The target was a CRISPR type III-associated protein domain-containing protein from Bacteroidales.

Target sequence: MKTAAYMIHCLTNMHVGKGDATYEVVDKCVQRDVTTGMPCIYSSSLKGALRQFFSKQGFAELNYVFGKDQSRDKKNNGNEKNEEEHSVGNFTFFQANLLAYPVQTTQEGATYILKTNKALQESIKELAKLLSAPSNIEDLLPEGIEKDLSNEALEQLPVIARNQLDNGKSENLWYEEVVPAESRFVFFVSYDDEEIFAKFDKIIQEGVIQIGANGSIGYGFCKIANVTNPFKK

Starting minibinder sequence: GLMEKLRELKKKYLNNDEALKKFVEESGMSADELQMLAGQLLLVFPGTEESDEGERLAFRIQFYFQNYQQRKIAEAQ

In silico complex, binder last:
């Protein structure tokens, strides 16, 4: 079992919801790590988004990597698929954790500085150690990043008021947290087949991948890069 | 077509932040319409020298829209 590391670069605002709407001021919140409280993408949400992307790319090993998800239980061949139906794949996808966050620097010009802090880095280091992953957090940090990100910035994510397209009565507004464009997340993938991984690794790095809610209207457009060995740049 | 309209958008706003801010705040476009515009800027110019400009403009649209929304939410309280 080998492990690869990937960085998610959010190109547009992203909302990976933790559940259905709430009755609080912010109706829809993003997923957060239950231990640290930091924004994250749960492995199930990440795996689901990736499965959809790879399916659209025509990836032949889709079920091998992500598992079978067909409700019509068909045995294709007794030799290789003698198991009961499961959604178990041969690659394991781990939770994506926030590494870098864009802090606005001016009121004009829409400029930002990427920031991180010790807590964000430690969350990724701990997971890397548990997985025996070949990663050095310093090598993962974007160039020019500052390390003084405040906890308040992460506790108070940007909120967007959205309108329901109902024109029969009064408008319906609801409020959603977003992870802002230019945020970076890191996740790990454990795999058991080098040839299949080589195909997977090529595909995941080619193009824009949609993660989270509302992709049909431009939310959650991301690029993913392999960062397992940053010295190969 | 769509590509030509997006290029006109870039020409008009790429280097004029005040005009872009006013466009975002005064266009009457909903949050979803503005988000779609940002997404279109990312997807229509793949593999061109214009892709960086599209990414910058898409980010700035989202930036100004978020700030506008924050003000409107605060004013409604």
């Amino acid at each position: 079992m080998k492990t690869a590391a990937y960085m998610i670069h959010c190109l547009t605002n992203m909302h990976v919801g933790k559940g259905d709407a709430t009755y609080e001021v912010v109706d829809k919140c993003v997923q957060r790590d239950v231990t640290t409280g930091m924004p994250c993408i749960y492995s199930s949400s990440l795996k689901g988004a990736l499965r959809q992307f790879f399916s659209k790319q025509g990836f032949a090993e889709l079920n091998y990597v992500f598992g079978k998800d067909q409700s019509r239980d068909k045995k294709n061949n007794g030799n290789e698929k003698n198991e009961e139906e499961h959604s178990v794949g041969n690659f394991t996808f781990f939770q994506a954790n926030l590494l870098a966050y864009p802090v606005q620097t001016t009121q004009e010009g829409a400029t930002y500085i990427l920031k991180t802090n010790k807590a964000l880095q430690e969350s990724i280091k701990e997971l890397a150690k548990l997985l025996s992953a070949p990663s050095n957090i310093e090598d993962l940090l974007p160039e020019g990043i500052e390390k003084d990100l405040s906890n308040e910035a992460l506790e108070q994510l940007p909120v967007i008021a959205r309108n329901q397209l109902d024109n029969g009565k009064s408008e319906n507004l609801w409020y959603e947290e977003v992870v802002p464009a230019e945020s970076r997340f890191v996740f790990f993938v454990s795999y058991d087949d080098e040839e299949i991984f080589a195909k997977f690794d090529k595909i995941i790095q080619e193009g824009v991948i949609q993660i989270g809610a509302n992709g049909s209207i431009g939310y959650g457009f991301c690029k993913i890069a392999n960062v397992t060995n940053p010295f190969k740049k | 077509g769509l590509m030509e309209k997006l290029r006109e958008l870039k020409k008009k706003y790429l280097n004029n932040d005040e005009a872009l801010k006013k466009f975002v705040e005064e266009s009457g476009m909903s949050a979803d319409e503005l988000q779609m515009l940002a997404g279109q800027l990312l997807l229509v110019f793949p593999g061109t020298e214009e892709s960086d400009e599209g990414e910058r403009l898409a980010f700035r649209i989202q930036f100004y829209f978020q700030n506008y929304q924050q003000r409107k939410i605060a004013e409604a309280q």

All structures, and all effects of substitutions on binding, were computed rather than measured.

## Design 1: Q66N

In the starting binder, the first template, Gln66 of helix 4 hydrogen-bonded to target Asn13 and lay against Pro158. Shortening it to asparagine left predicted binding unchanged. Asn66 kept both contacts, suggesting that the shorter amide could still reach, and the template was retained.

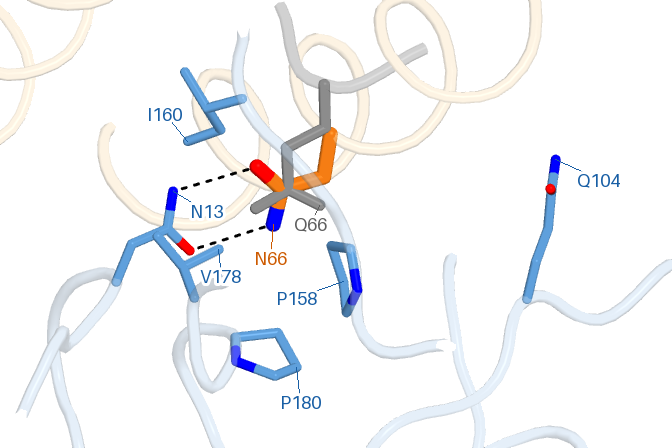
Q66N, with the old side chain gray, the new one orange, and target residues including Asn13 and Pro158 blue. Here and below, any dashes link polar atoms that lie close in one sampled model; the text goes by what most predictions agree on, which may be fewer bonds.

## Design 2: Q66F

The same glutamine, with its hydrogen bond to target Asn13, was next replaced by phenylalanine. The modelled interaction was about as strong as before, and the template stood. Phe66 touched target Pro158 without that bond, while binder Gln70 gained one to the backbone of target Val159, so the loss was probably minor or offset.

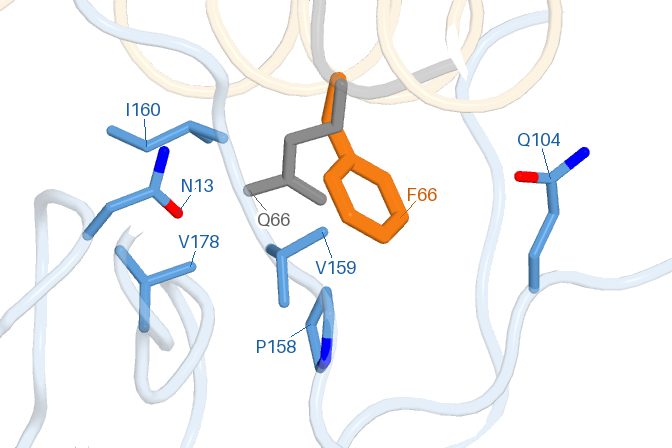
Q66F beside target Asn13, Pro158 and Val159.

## Design 3: E55D/F59W

In helix 4, binder Glu55 formed a salt bridge with target Lys223, and Phe59 sat among target Ala110, Tyr112, Ala181 and Glu182. Shortening the acid and enlarging the ring reduced predicted binding. The binder could not be placed reliably; lost reach or crowding were plausible causes, but neither was isolated.

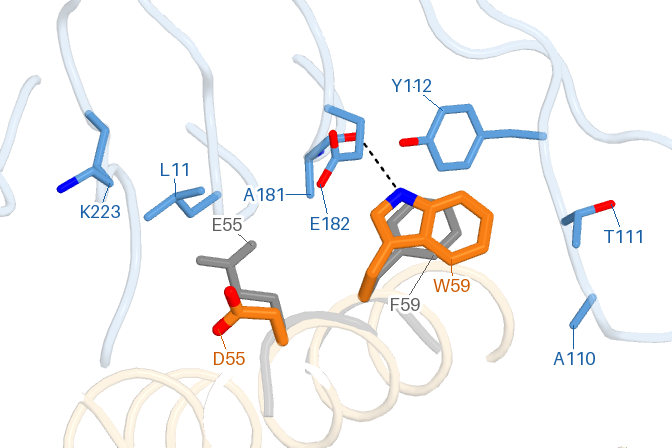
E55D/F59W with target Tyr112, Glu182 and Lys223.

## Design 4: D32E/Q70K

Binder Asp32, in helix 3, paired with target Arg162 and touched Ile217, whereas binder Gln70 only grazed target Val159. Predicted binding was unchanged, and neither substitution was kept. Glu32 preserved the salt bridge and packing, suggesting that either acid suited the site, and Lys70 made no stable contact.

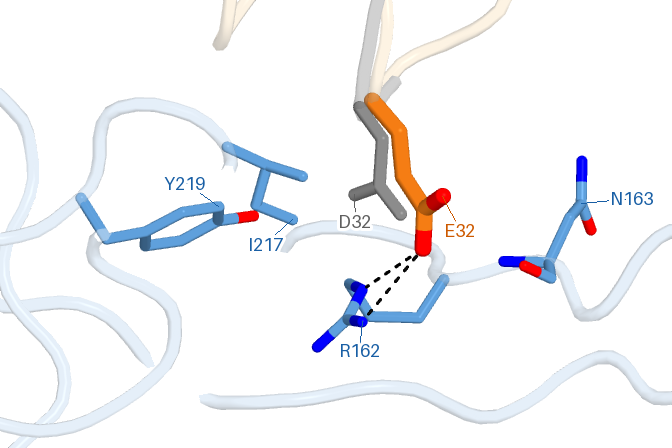
D32E near target Arg162 and Ile217.

## Design 5: D17L/Y64R

Binder Asp17, in helix 2, brushed target Gly109 and Ala110, and Tyr64 of helix 4 rested on that alanine. With leucine and arginine in their places, the modelled interaction became much weaker. No dependable arrangement emerged, so the contacts could not explain the loss.

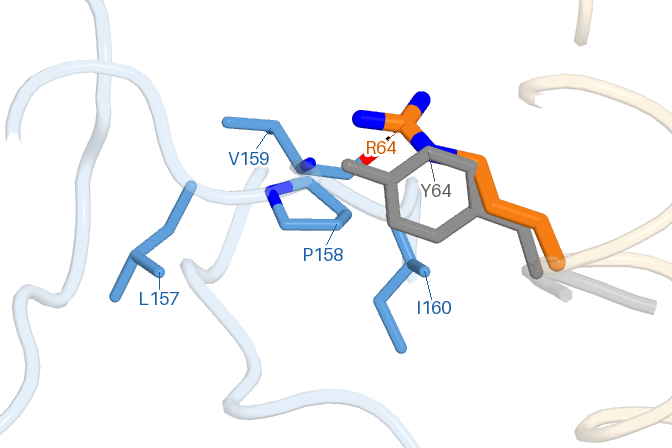
Y64R, with the old binder overlaid on the new pose, near target Leu157 to Ile160.

## Design 6: Q35A

Gln35 of binder helix 3 hydrogen-bonded to the backbone of target Gly218 and lay along Gly218 and Tyr219. Truncation to alanine reduced predicted binding. The resulting geometry was uncertain, but a methyl group cannot make that hydrogen bond and probably covered less of the loop.

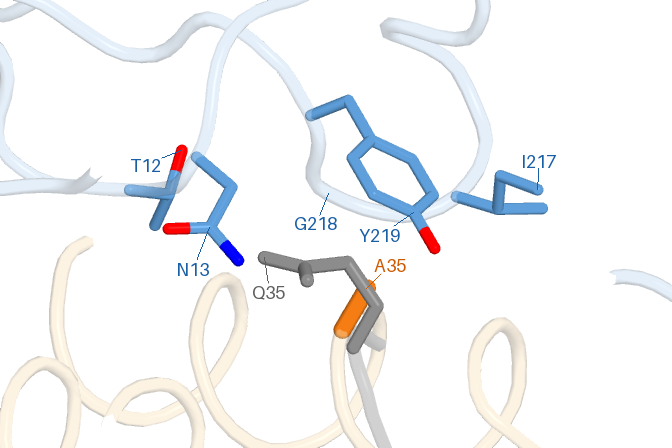
Q35A beside target Gly218 and Tyr219.

## Design 7: D32T/L43F

This design removed the binder acid paired with target Arg162 and enlarged Leu43, which lay in helix 3 against target Val208 and Phe221. Predicted binding fell. With no reliable model of the complex, the lost charge and the added bulk both remained possible causes.

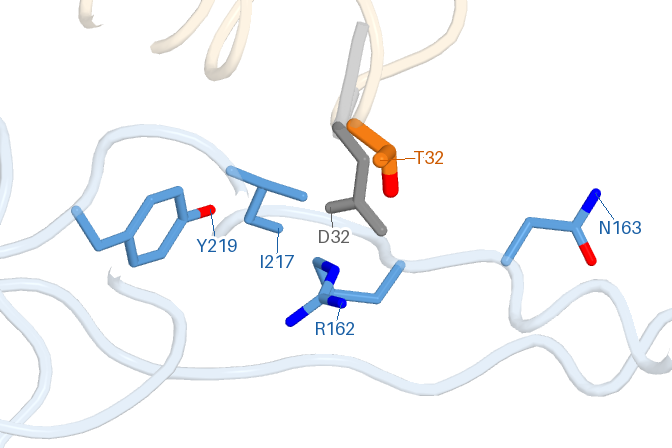
D32T near target Arg162 and Ile217.

## Design 8: L34F/E53K

Neither Leu34 in binder helix 3 nor Glu53 in helix 4 touched the target consistently. Replacing them made no appreciable difference to predicted binding, and the template was retained. Phe34 and Lys53 also stayed off the interface, which probably explained the tolerance, although binder Phe59, Phe63 and Tyr64 lost contact with target Ala110.

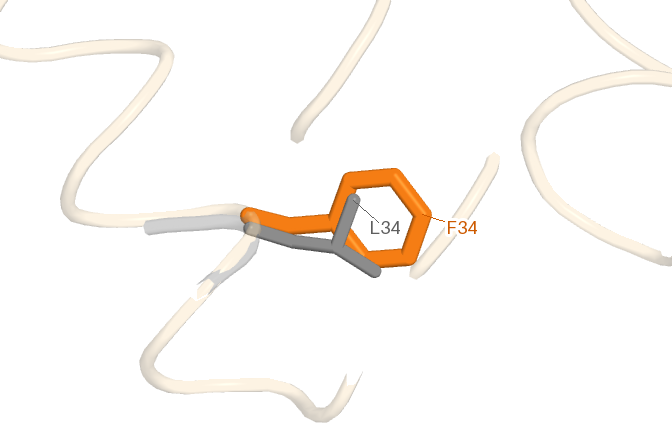
L34F, with no target residue close enough to be drawn.

## Design 9: L43W

Binder Leu43, the neighbour of target Val208 and Phe221, was changed alone to tryptophan. The modelled interaction weakened. Its geometry was unresolved, but together with design 7 the result suggested that this hydrophobic patch accommodated leucine more readily than an aromatic ring.

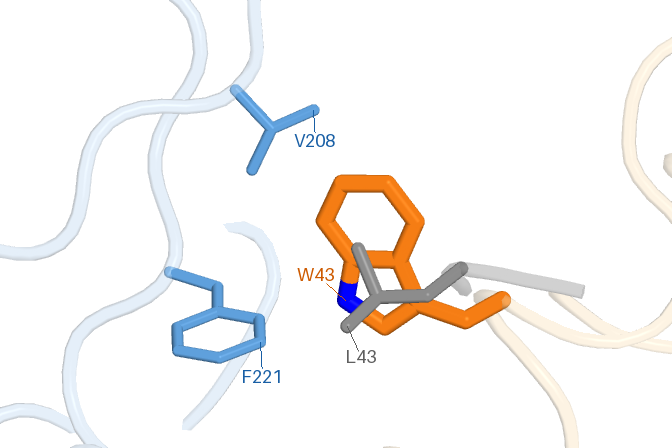
L43W with target Val208 and Phe221.

## Design 10: D32Y/Y64N

Tyrosine replaced binder Asp32, the partner of target Arg162, and asparagine replaced binder Tyr64, which touched target Ala110. Predicted binding was greatly reduced, and the binder had no trustworthy placement. Loss of the acid, loss of the ring at position 64, or both could have been responsible.

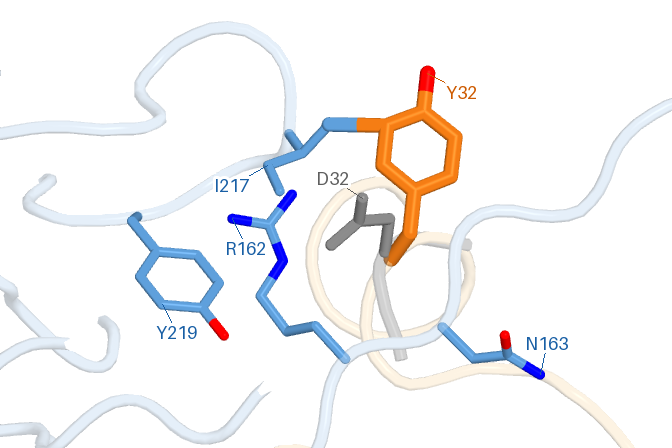
D32Y near target Arg162, Ile217 and Tyr219.

## Design 11: G39P/E55I

Gly39 of binder helix 3 lay just within reach of target Gly218 and Phe221, while binder Glu55 paired with target Lys223. The double substitution made the modelled interaction far weaker. New contacts could not be assigned reliably. Proline may have distorted the helix, and isoleucine could not form the salt bridge.

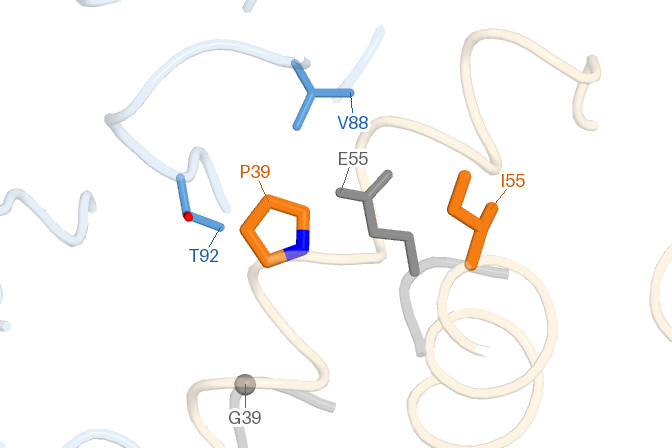
G39P/E55I, with the old binder overlaid on the new pose, near target Val88 and Thr92.

## Design 12: D32Y

Here binder Asp32, which contacted target Arg162 and Ile217, became tyrosine on its own. Predicted binding was reduced, though less than in design 10, implying that Y64N had added to that loss. The structure was uncertain, but the tolerance of glutamate and the losses in designs carrying threonine or tyrosine fitted a preference for negative charge.

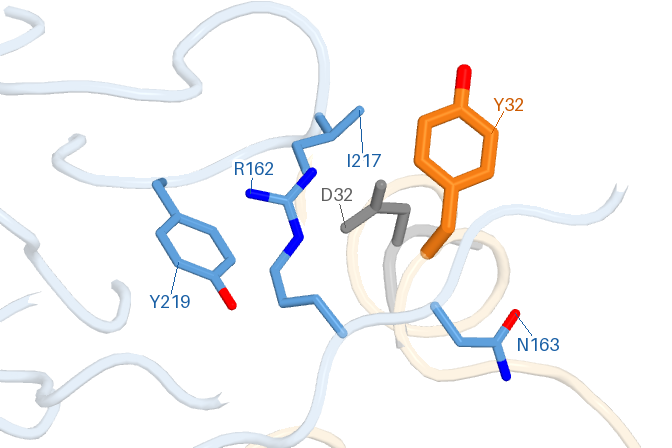
D32Y beside target Arg162, Asn163 and Ile217.

## Design 13: F63W

Phe63 of binder helix 4 rested against target Gln104 and Ala110. With tryptophan there, predicted binding held steady, and the substitution was not carried forward. Trp63 touched the same residues, so the larger ring apparently added little.

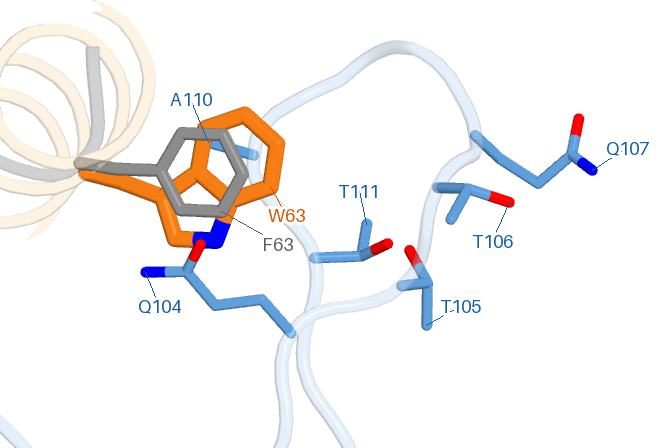
F63W with target Gln104 and Ala110.

## Design 14: P46F

Binder Pro46, in the loop between helices 3 and 4, had no lasting contact with the target. Its replacement by phenylalanine greatly improved predicted binding. Phe46 lay against target Gly207, Val208 and Lys223, probably extending the nonpolar surface buried beside binder Leu43. This design became the template.

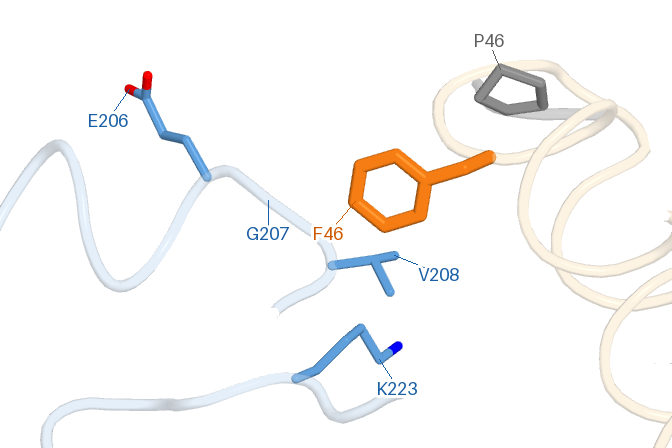
P46F with target Gly207, Val208 and Lys223.

## Design 15: E55S

On the new template, serine replaced binder Glu55, the salt-bridge partner of target Lys223. The modelled interaction weakened sharply. Ser55 made no stable contact, and binder Asp17 and Tyr64 lost hydrogen bonds to the backbone of target Gly109. A need for a long, acidic side chain would fit this result and those of designs 3 and 11.

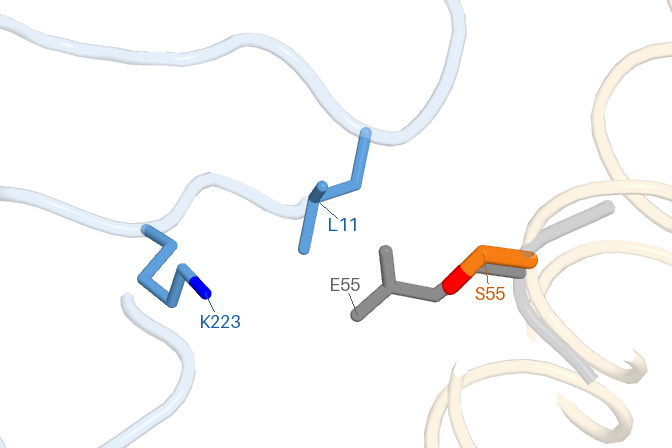
E55S near target Leu11 and Lys223.

## Design 16: L43R/R60T

Binder Leu43 contacted target Val208 and Phe221, and Arg60 of helix 4 leaned on target Ala110. A large drop in predicted binding followed their substitution. Arg43 only skimmed target Phe221, and Thr60 had no steady partner. A charge probably suited the hydrophobic patch poorly, although R60T may also have contributed.

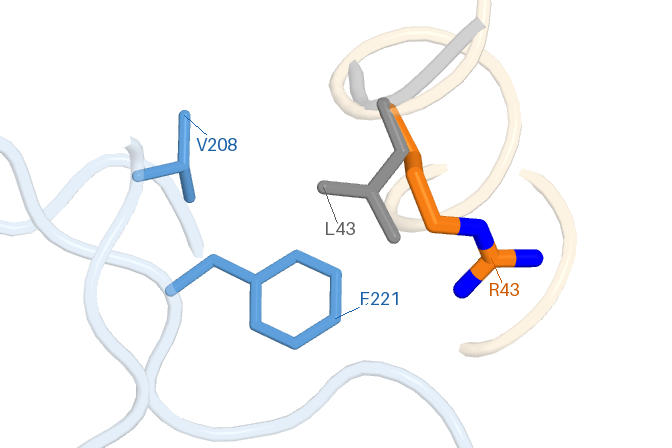
L43R beside target Val208 and Phe221.

## Design 17: L42V/F63K

In the template, Leu42 of helix 3 touched target Leu11 and Phe221, and Phe63 touched target Gln104 and Ala110. Substituting both made the modelled interaction much stronger, and this design became the template.

Val42 kept the leucine's partners and added target Thr12, while Lys63 retained only target Ala110. Elsewhere, binder Lys21 gained a salt bridge with target Glu108 and binder Glu55 reached target Leu11, although hydrogen bonds to the backbone of target Gly109 were lost. The smaller valine may have seated the helix better, and lysine may have suited the nearby acidic loop, but neither was tested alone.

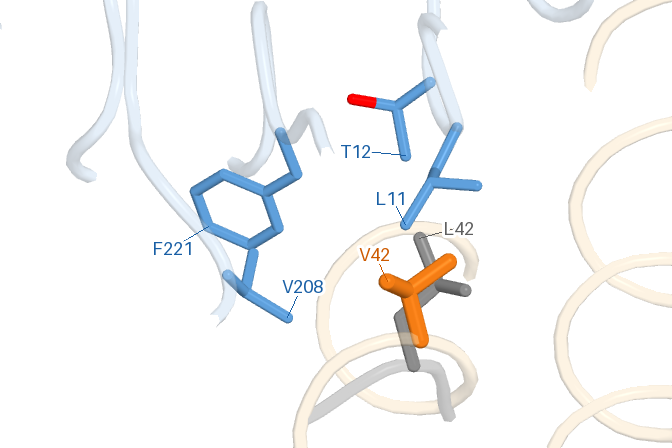
L42V with target Leu11, Thr12 and Phe221.

## Design 18: Q62R

Gln62 of binder helix 4 fitted against target Thr12 and Asn13 and hydrogen-bonded to the latter's backbone. Arginine at this position reduced predicted binding severely. No reliable complex was obtained, but the longer, charged side chain probably could not reproduce the amide's fit.

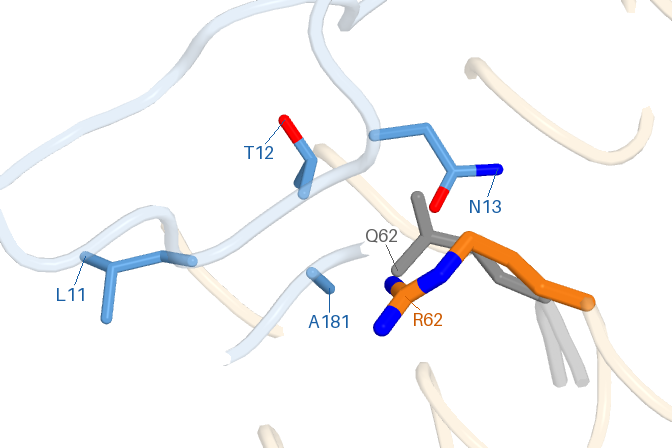
Q62R near target Thr12 and Asn13.

## The final design and the target's preferences

Design 17, carrying L42V/P46F/F63K, ranked best overall, with predicted binding much improved over the start.

Final sequence: GLMEKLRELKKKYLNNDEALKKFVEESGMSADELQMLAGQLVLVFFGTEESDEGERLAFRIQKYFQNYQQRKIAEAQ

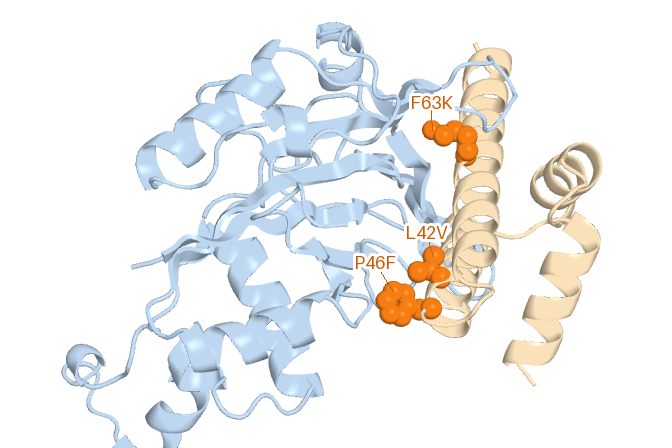
The final complex, with the target pale blue, the binder pale orange and the L42V/P46F/F63K side chains as orange spheres.

The predictions favored hydrophobic cover over target Leu11, Val208 and Phe221, supplied by binder Val42, Leu43 and Phe46. The ring at position 46 was the only improvement traced to a single substitution; Val42 and Lys63 were favored as a pair. Acids were preferred opposite the target's basic residues: aspartate or glutamate at binder position 32 for target Arg162, and glutamate at 55 for target Lys223. Glutamines at 35 and 62 provided hydrogen bonds to the target backbone at Gly218 and Asn13. Evidence for keeping binder Gly39, Phe59, Arg60 and Tyr64 was less direct, since each was changed only in combination.

The predictions tolerated the substitutions tried at binder positions 34, 53, 66 and 70. They argued against removing either acid, truncating Gln35, putting arginine at 62 or a bulky ring at 43 and, less certainly, placing a charge at 43 or proline at 39.